The target is a pyridoxamine 5'-phosphate oxidase family protein from Streptomyces coeruleorubidus, possibly a single domain of it.

Target sequence: MSPAPVELPAATRVFLTRPHTATFTTLRSDGTPHVTPVRFTFDSTTALARVTTRAAARKARNVAAGGPAARVALCQASGFRWVTLEGRATVTDDPARLAEAVHRYTDRYRAAPPAPLDLVVIEIAVDRLLSLNL

Starting nanobody (VHH) binder, numbered sequentially along the chain: EVQLVESGGGLVQPGGSLRLSCVGSGREVNRMVAGWYRQAPGQEPEFLARIGLFGFTKYADSVKGRFTISRDLAKSTVYLQMDYLKPEDTAVYYCNALAVVAGIDAWGQGTQVTVSS

The predicted pose of the binder on its target:
Amino acid sequence: MSPAPVELPAATRVFLTRPHTATFTTLRSDGTPHVTPVRFTFDSTTALARVTTRAAARKARNVAAGGPAARVALCQASGFRWVTLEGRATVTDDPARLAEAVHRYTDRYRAAPPAPLDLVVIEIAVDRLLSLNL
Amino acid sequence: EVQLVESGGGLVQPGGSLRLSCVGSGREVNRMVAGWYRQAPGQEPEFLARIGLFGFTKYADSVKGRFTISRDLAKSTVYLQMDYLKPEDTAVYYCNALAVVAGIDAWGQGTQVTVSS
């Protein structure tokens, strides 16, 4: 099933394309939240957000353990402006999907991401967008 | 440098089984995607199976249901269990370890599998 494009107001689109960190929330097996800052990319044409990380990282393990429909959230805030992206996440080490994630990261952040041996990508099928002052 | 050594090849009759092993030179192989390929004389290499960092597997249609990839992290070893072998499975079998973004694509020297009456 192909994700539907997400139409974004112009200010929201600009906000999400400029380099910036976001908080990333995943759930541990006991339902408690894990929250850390990340860099991410969002592709509104596929409604996919991407976070590169290590396979050993808690966020990656939380997504892997939560099964094919693990729920996660990204919140990018700058002053009083913010956007939250919510969706279902999977984690993959597929070479082609990793390469795409690296290219999108490089486009947004003007630098390659860290590339440890166990680099993986968390792919988030965004199904809810919340925002304020954008 | 990541080094890989395959073993377990040999001569087997049709319908038989073999288990191939691929031992990594160090624990770095445990942080890499591992796979098996084969090449028969005069043919292009064929992807067979891959096992990822979370244990997820992928198989070529030609071997699905007959071949099983697994790994033992304590031994830094990747396995290929091959069941119901056919003469067309005759080839040199190669182990691969991949960390594409880090630029590492390591291959073993191969082990011969021959399926013949």

All structures and binding effects described here are predicted by computation, and none has been measured.

Trial 1 tests p.Val33Tyr + p.Arg50Asn, which our model estimates to diminish binding. In the parent sequence (the best design so far), binder Val33 in CDR1 rests against target Asp93, and binder Arg50 in CDR2 forms a salt bridge with target Asp94. Tyrosine adds considerable bulk and asparagine removes the charge. The variant has no reliable pose to show which matters, and neither swap is kept.

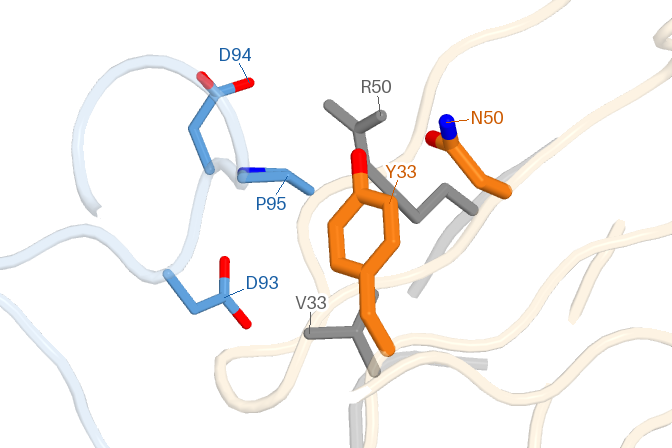
Swaps p.Val33Tyr + p.Arg50Asn near target Asp93, Asp94 and Pro95, with old side chains gray, new ones orange and target residues blue. Here and below, any dashes link polar atoms that lie close in one sampled model; some don't hold up in repeat predictions, and the text doesn't count them.

In trial 2, given p.Phe54Leu + p.Val100Thr, predicted binding drops. Binder Phe54 in CDR2 sits in a hydrophobic patch of target Ala55, Ala64, Val91 and Val120, while binder Val100 in CDR3 meets target Pro95. The new contacts are uncertain, but a smaller leucine and a more polar threonine could each weaken nonpolar packing. Both are discarded.

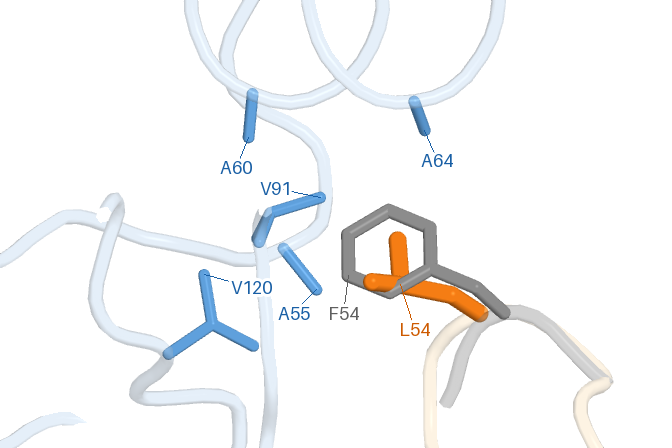
The p.Phe54Leu swap with target Ala55, Ala64, Val91 and Val120.

The trial 3 variant, p.Leu53Arg + p.Ala102Phe, is predicted to be a far worse binder than the parent sequence. Binder Leu53 in CDR2 lies against target Ala55, Asp93 and Asp118, and its backbone hydrogen-bonds to Asp93. Binder Ala102 in CDR3 only grazes target Ala115 and Leu117. Despite the nearby aspartates, the arginine variant cannot be placed with confidence. A partly buried charge or crowding by phenylalanine may be responsible, and the parent sequence stands.

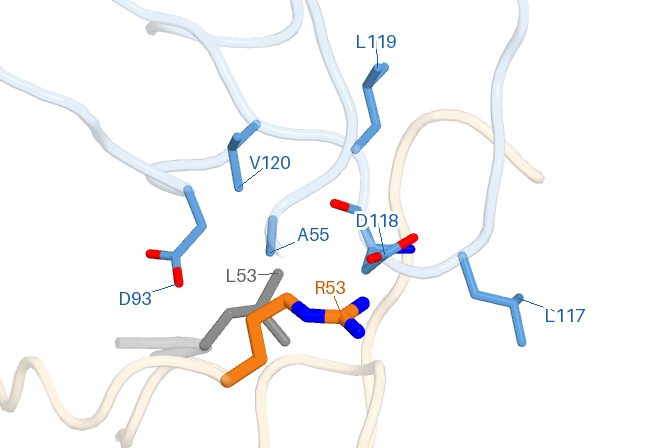
The p.Leu53Arg swap, overlaid on the parent pose, with target Ala55, Asp93 and Asp118.

For trial 4, our model estimates that p.Ala99Asp + p.Ala102Pro greatly diminishes binding. Both binder alanines are in CDR3 next to target Leu117, with Ala99 making the firmer contact. Aspartate would put a charge against that leucine, and proline could distort the binder loop. No dependable pose tests either idea, and both alanines are retained.

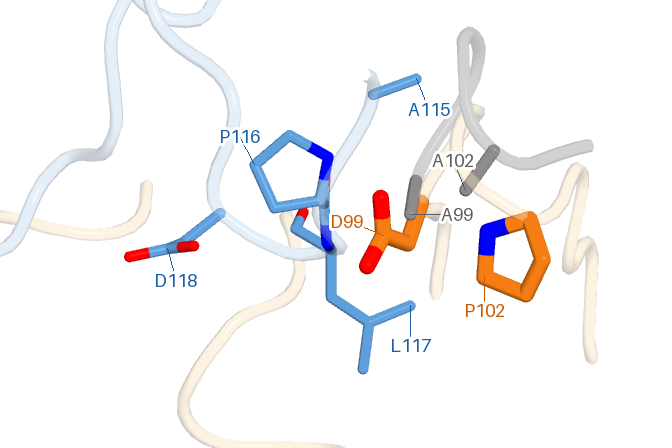
Swaps p.Ala99Asp + p.Ala102Pro, overlaid on the parent pose, beside target Ala115 to Asp118.

With p.Glu28Arg + p.Phe54Leu in trial 5, computed binding drops. Binder Glu28 in CDR1 touches target Leu117, and arginine reverses its charge. The variant's contacts are unresolved. Leucine at binder position 54 has now appeared in two weaker designs, which suggests that the aromatic ring is useful, although neither trial isolates it. The pair is set aside.

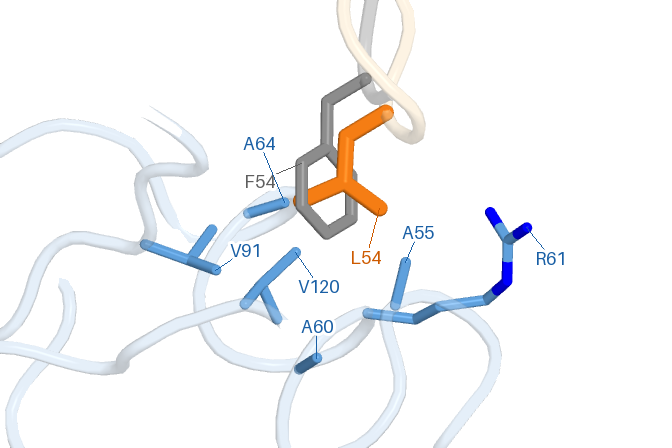
The p.Phe54Leu swap among target Ala55, Ala60, Arg61, Ala64, Val91 and Val120.

In trial 6, the p.Arg31Tyr + p.Arg50Val variant is modelled as a much poorer binder than the parent sequence. Binder Arg31 in CDR1 contacts target Leu117 and forms a salt bridge with target Asp118, but it also lies near the like charge of target Arg54. The swaps remove that bridge and the one from binder Arg50 to target Asp94. Without a trustworthy pose, lost charge cannot be separated from poor fit. Neither swap is adopted.

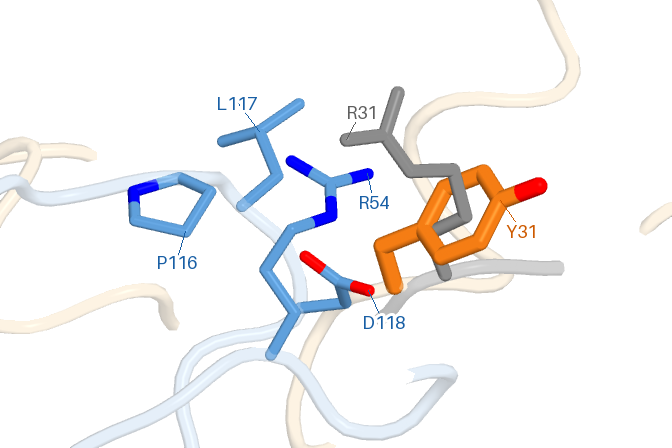
The p.Arg31Tyr swap with target Arg54, Leu117 and Asp118.

Our model estimates that p.Arg31Tyr + p.Ala99Val, in trial 7, diminishes binding. Both binder positions contact target Leu117 in the parent sequence, and a rigid ring together with a branched valine may crowd this target loop. The variant's placement is too uncertain to confirm this, and it is not carried forward.

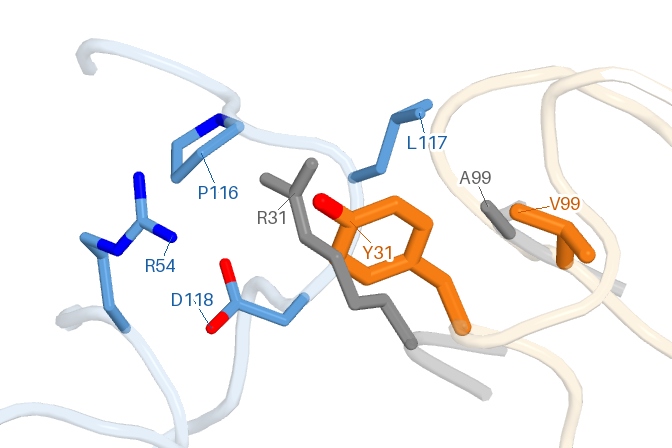
Swaps p.Arg31Tyr + p.Ala99Val near target Arg54, Pro116, Leu117 and Asp118.

Given p.Val33His + p.Ala99Ser in trial 8, predicted binding drops sharply. The binder's valine against target Asp93 and its alanine against target Leu117 both become more polar. Histidine could in principle hydrogen-bond to the aspartate, but no credible pose emerges. These sites may prefer aliphatic side chains, and the parent sequence is unchanged.

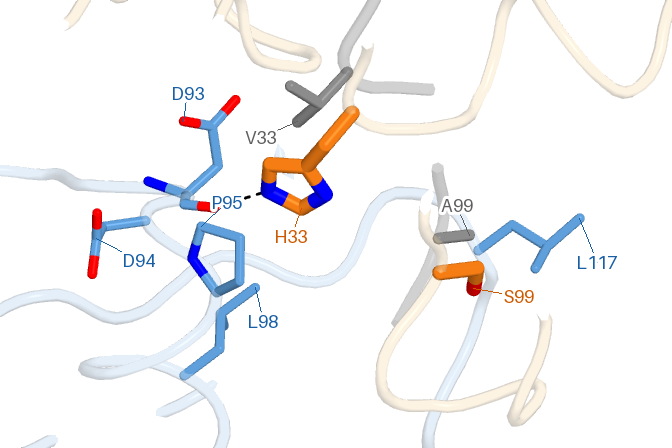
Swaps p.Val33His + p.Ala99Ser with target Asp93, Pro95 and Leu117.

Trial 9 gives the p.Gly52Ser + p.Ala102Leu variant, predicted to bind far less well than the parent sequence. Binder Gly52 in CDR2 just brushes target Asp93, and binder Ala102 makes similarly light contact with target Ala115 and Leu117. Such marginal contacts do not explain so large a loss, and the new ones are unknown. Small residues may be needed for clearance or loop shape, and both stay.

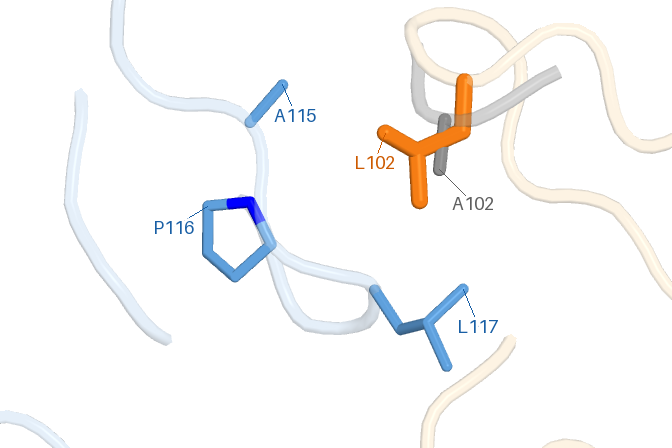
The p.Ala102Leu swap beside target Ala115, Pro116 and Leu117.

In trial 10, our model estimates that p.Arg31Asn + p.Phe54Asp strongly diminishes binding. Asparagine is shorter than the binder arginine that reaches target Leu117 and Asp118. Aspartate replaces the binder's ring with a charge in the patch around target Val91, where shedding water would be costly. That is a plausible cause, though the pose is undetermined and the swaps are not separated. Both are rejected.

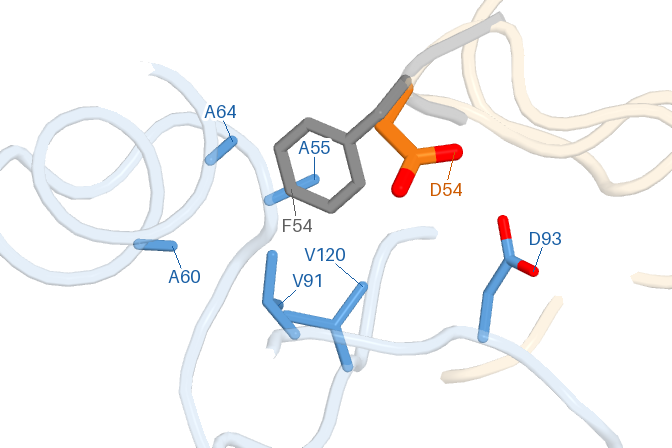
The p.Phe54Asp swap, overlaid on the parent pose, with target Ala55, Ala64, Val91 and Val120.

With p.Phe56Ser + p.Ala99Leu in trial 11, expected binding falls steeply. Binder Phe56 in CDR2 lightly touches target Val91, and serine gives up that nonpolar surface. Leucine is chemically suited to target Leu117 but may be too large for the space that binder Ala99 occupies. The model finds no convincing arrangement, and the parent sequence is retained.

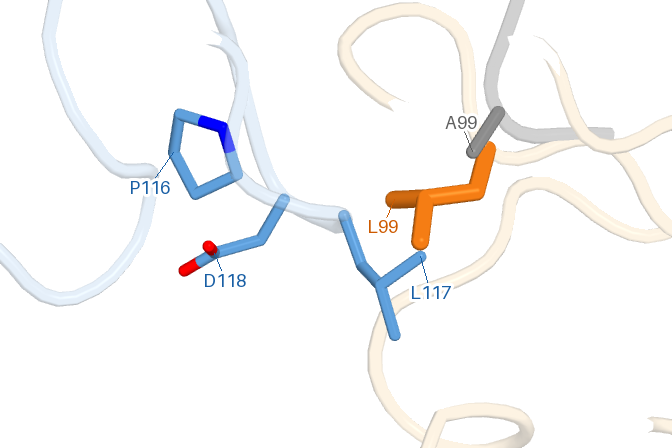
The p.Ala99Leu swap, overlaid on the parent pose, beside target Pro116, Leu117 and Asp118.

The trial 12 variant, p.Leu53Phe + p.Phe54Tyr, is predicted to be a better binder than the parent sequence. Binder Phe53 keeps leucine's contacts with target Ala55, Asp93 and Asp118, including the backbone hydrogen bond to Asp93, and also reaches target Val120. Binder Tyr54 gives up Val120 but stays against target Ala55, Ala64 and Val91, and gains a hydrogen bond to the Ala55 backbone. Elsewhere, binder Met32 now engages target Leu117, and binder Phe56 settles against target Val91.

The two rings appear to share the hydrophobic patch while adding a polar anchor, although neither swap can be credited alone. This variant becomes the parent sequence.

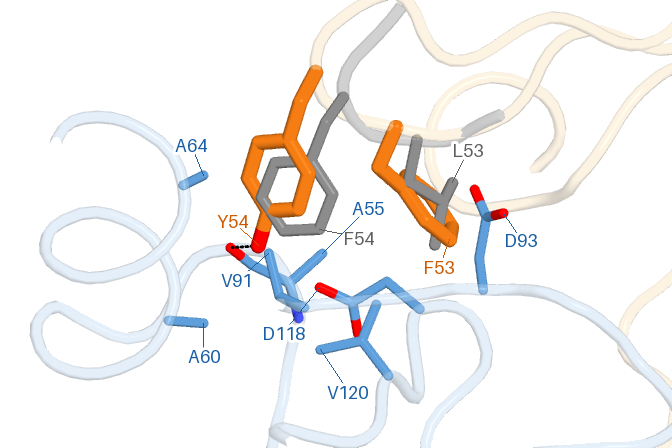
Swaps p.Leu53Phe + p.Phe54Tyr with target Ala55, Ala64, Val91, Asp93, Asp118 and Val120.

For trial 13, our model estimates that p.Val101Thr + p.Ala102Gly markedly diminishes binding. Binder Val101 in CDR3 nestles among target Val102, Ala115 and Leu119. Threonine has a similar shape but brings a hydroxyl into these nonpolar surroundings, while glycine may loosen the binder loop. The resulting contacts cannot be assigned, and neither swap is kept.

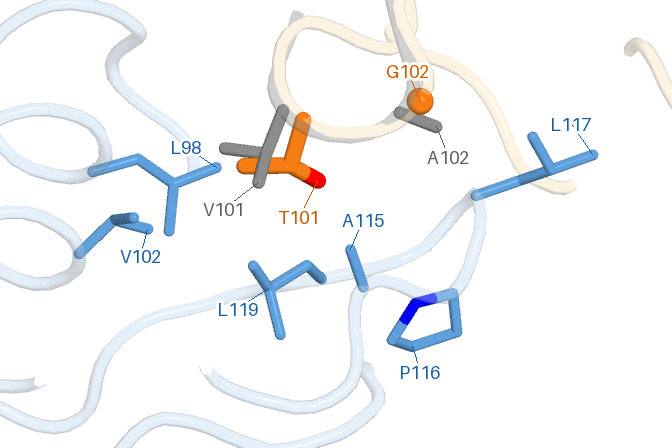
Swaps p.Val101Thr + p.Ala102Gly with target Leu98, Val102, Ala115, Leu117 and Leu119.

In trial 14, given p.Phe53Asn + p.Tyr54Arg, computed binding drops heavily. The binder rings that cover target Ala55, Ala64, Val91 and Val120 give way to a polar and a charged side chain. No reliable pose results, but the loss is consistent with a patch that favors aromatic packing. The rings are retained.

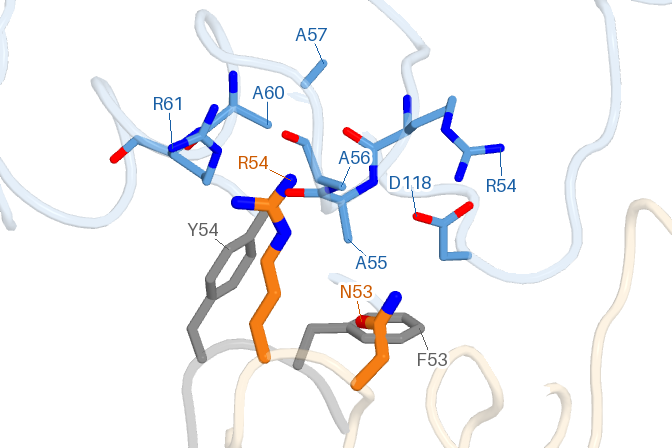
Swaps p.Phe53Asn + p.Tyr54Arg, overlaid on the parent pose, near target Arg54, Ala55, Arg61 and Asp118.

The p.Phe53Gly + p.Ala99Gly variant of trial 15 is modelled as a far weaker binder than the parent sequence. It lacks both the ring that reaches target Val120 and the methyl group against target Leu117. Glycine could still make the backbone hydrogen bond to target Asp93, but probably leaves gaps and adds flexibility. The variant's position on the target is unclear, and it is discarded.

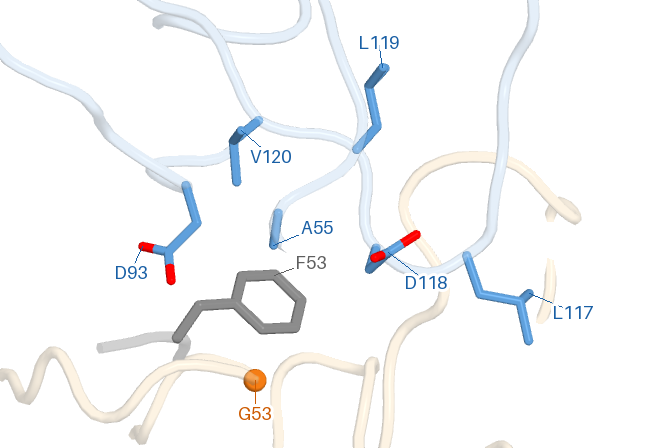
The p.Phe53Gly swap, overlaid on the parent pose, with target Ala55, Asp93, Asp118 and Val120.

In trial 16, our model estimates that p.Arg31Gln + p.Val33Leu boosts binding. Binder Gln31 preserves the contact with target Leu117 and the parent's backbone-to-backbone hydrogen bond with target Asp118. It loses the salt bridge to Asp118, but also the like-charge encounter with target Arg54. Binder Leu33 still meets target Asp93 and now extends to target Pro95. Binder Leu98 also gains contact with Pro95, and binder Val101 with the target's own Leu98, while binder Arg50 loses its salt bridge to target Asp94.

Broader packing on the target helix and relief of repulsion may outweigh the lost bridges, though the swaps' separate contributions are unknown. Both are carried into the new parent sequence.

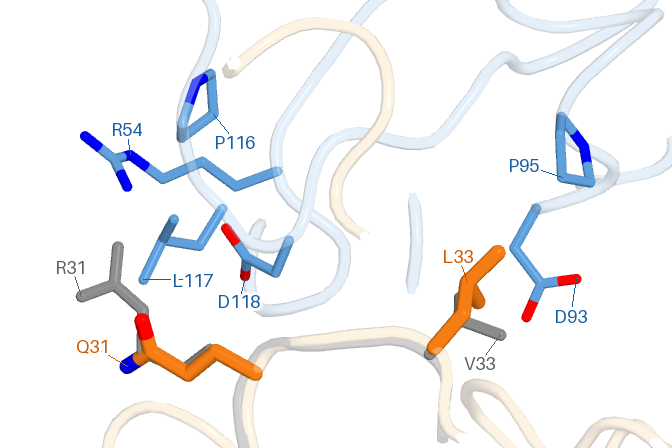
Swaps p.Arg31Gln + p.Val33Leu with target Arg54, Asp93, Pro95, Leu117 and Asp118.

Given p.Tyr54Leu + p.Leu98Ala in trial 17, predicted binding drops substantially. Leucine at binder position 54 has neither the ring that lies against target Ala64 and Val91 nor a hydroxyl for the Ala55 backbone. Shortening binder Leu98 in CDR3 probably withdraws it from target Pro95. The new contacts remain uncertain, and the parent sequence stands.

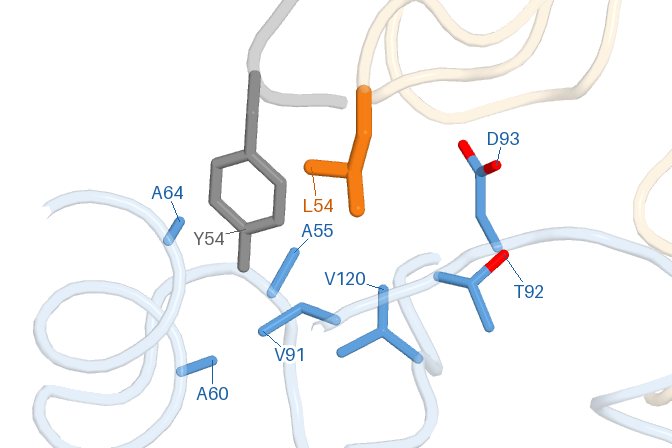
The p.Tyr54Leu swap with target Ala55, Ala64, Val91 and Val120.

In trial 18, the p.Arg50Phe + p.Phe53Trp variant is predicted to be a much worse binder than the parent sequence. Binder Arg50 rests against target Pro95 in the parent, where a rigid ring may fit less well than a flexible chain. Tryptophan may overfill the space that binder Phe53 occupies between target Ala55, Asp93, Asp118 and Val120. No dependable pose distinguishes these possibilities, and neither swap is adopted.

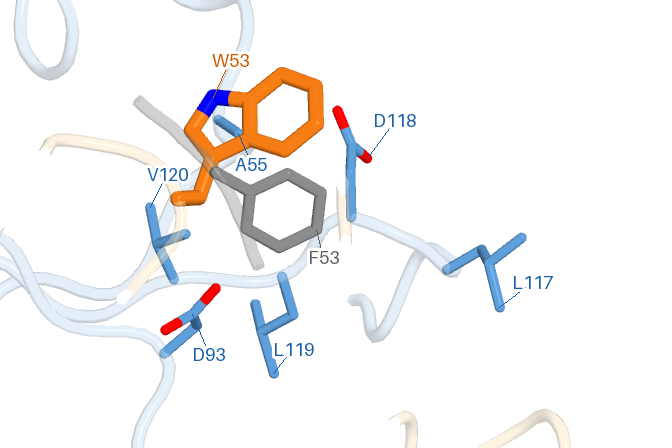
The p.Phe53Trp swap with target Ala55, Asp93, Asp118 and Val120.

The best design overall comes from trial 16 and carries p.Arg31Gln + p.Val33Leu + p.Leu53Phe + p.Phe54Tyr. It is predicted to bind far better than the starting nanobody, with moderate confidence in the modelled interface.

Final binder sequence: EVQLVESGGGLVQPGGSLRLSCVGSGREVNQMLAGWYRQAPGQEPEFLARIGFYGFTKYADSVKGRFTISRDLAKSTVYLQMDYLKPEDTAVYYCNALAVVAGIDAWGQGTQVTVSS

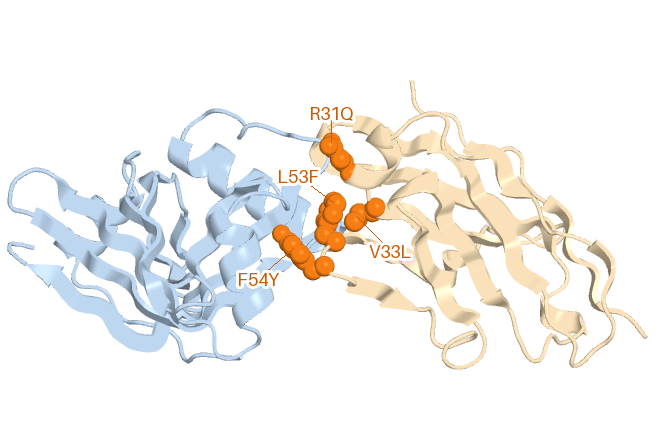
The whole final complex, with the target pale blue, the binder pale orange and side chains that differ from the start shown as orange spheres.

Because every swap was tested in a pair, the preferences at individual positions are inferences. The predictions favor aromatic CDR2 residues over target Ala55, Ala64, Val91 and Val120. Binder Phe53 supplies packing and a backbone hydrogen bond to target Asp93, Tyr54 adds a hydrogen bond to the Ala55 backbone, and Phe56 flanks Val91. The target helix bearing Pro95, Leu98 and Val102 appears to want aliphatic partners, provided by binder Leu33, Leu98, Val100 and Val101, with Arg50 alongside. At the target loop containing Leu117 and Asp118, the favored binder residues are a neutral, flexible Gln31, Met32 and small alanines at positions 99 and 102.

The predictions argue against charged or small polar side chains at binder positions 53 and 54, glycine or tryptophan at 53, and leucine at 54. They also disfavor designs with rings at 31 or 33, threonine at 100 or 101, or any of the tested replacements for Arg50, Ala99 and Ala102. Salt bridges to target Asp94 and Asp118 appear dispensable, and the predicted interface depends mainly on closely fitted nonpolar side chains and hydrogen bonds involving the backbone.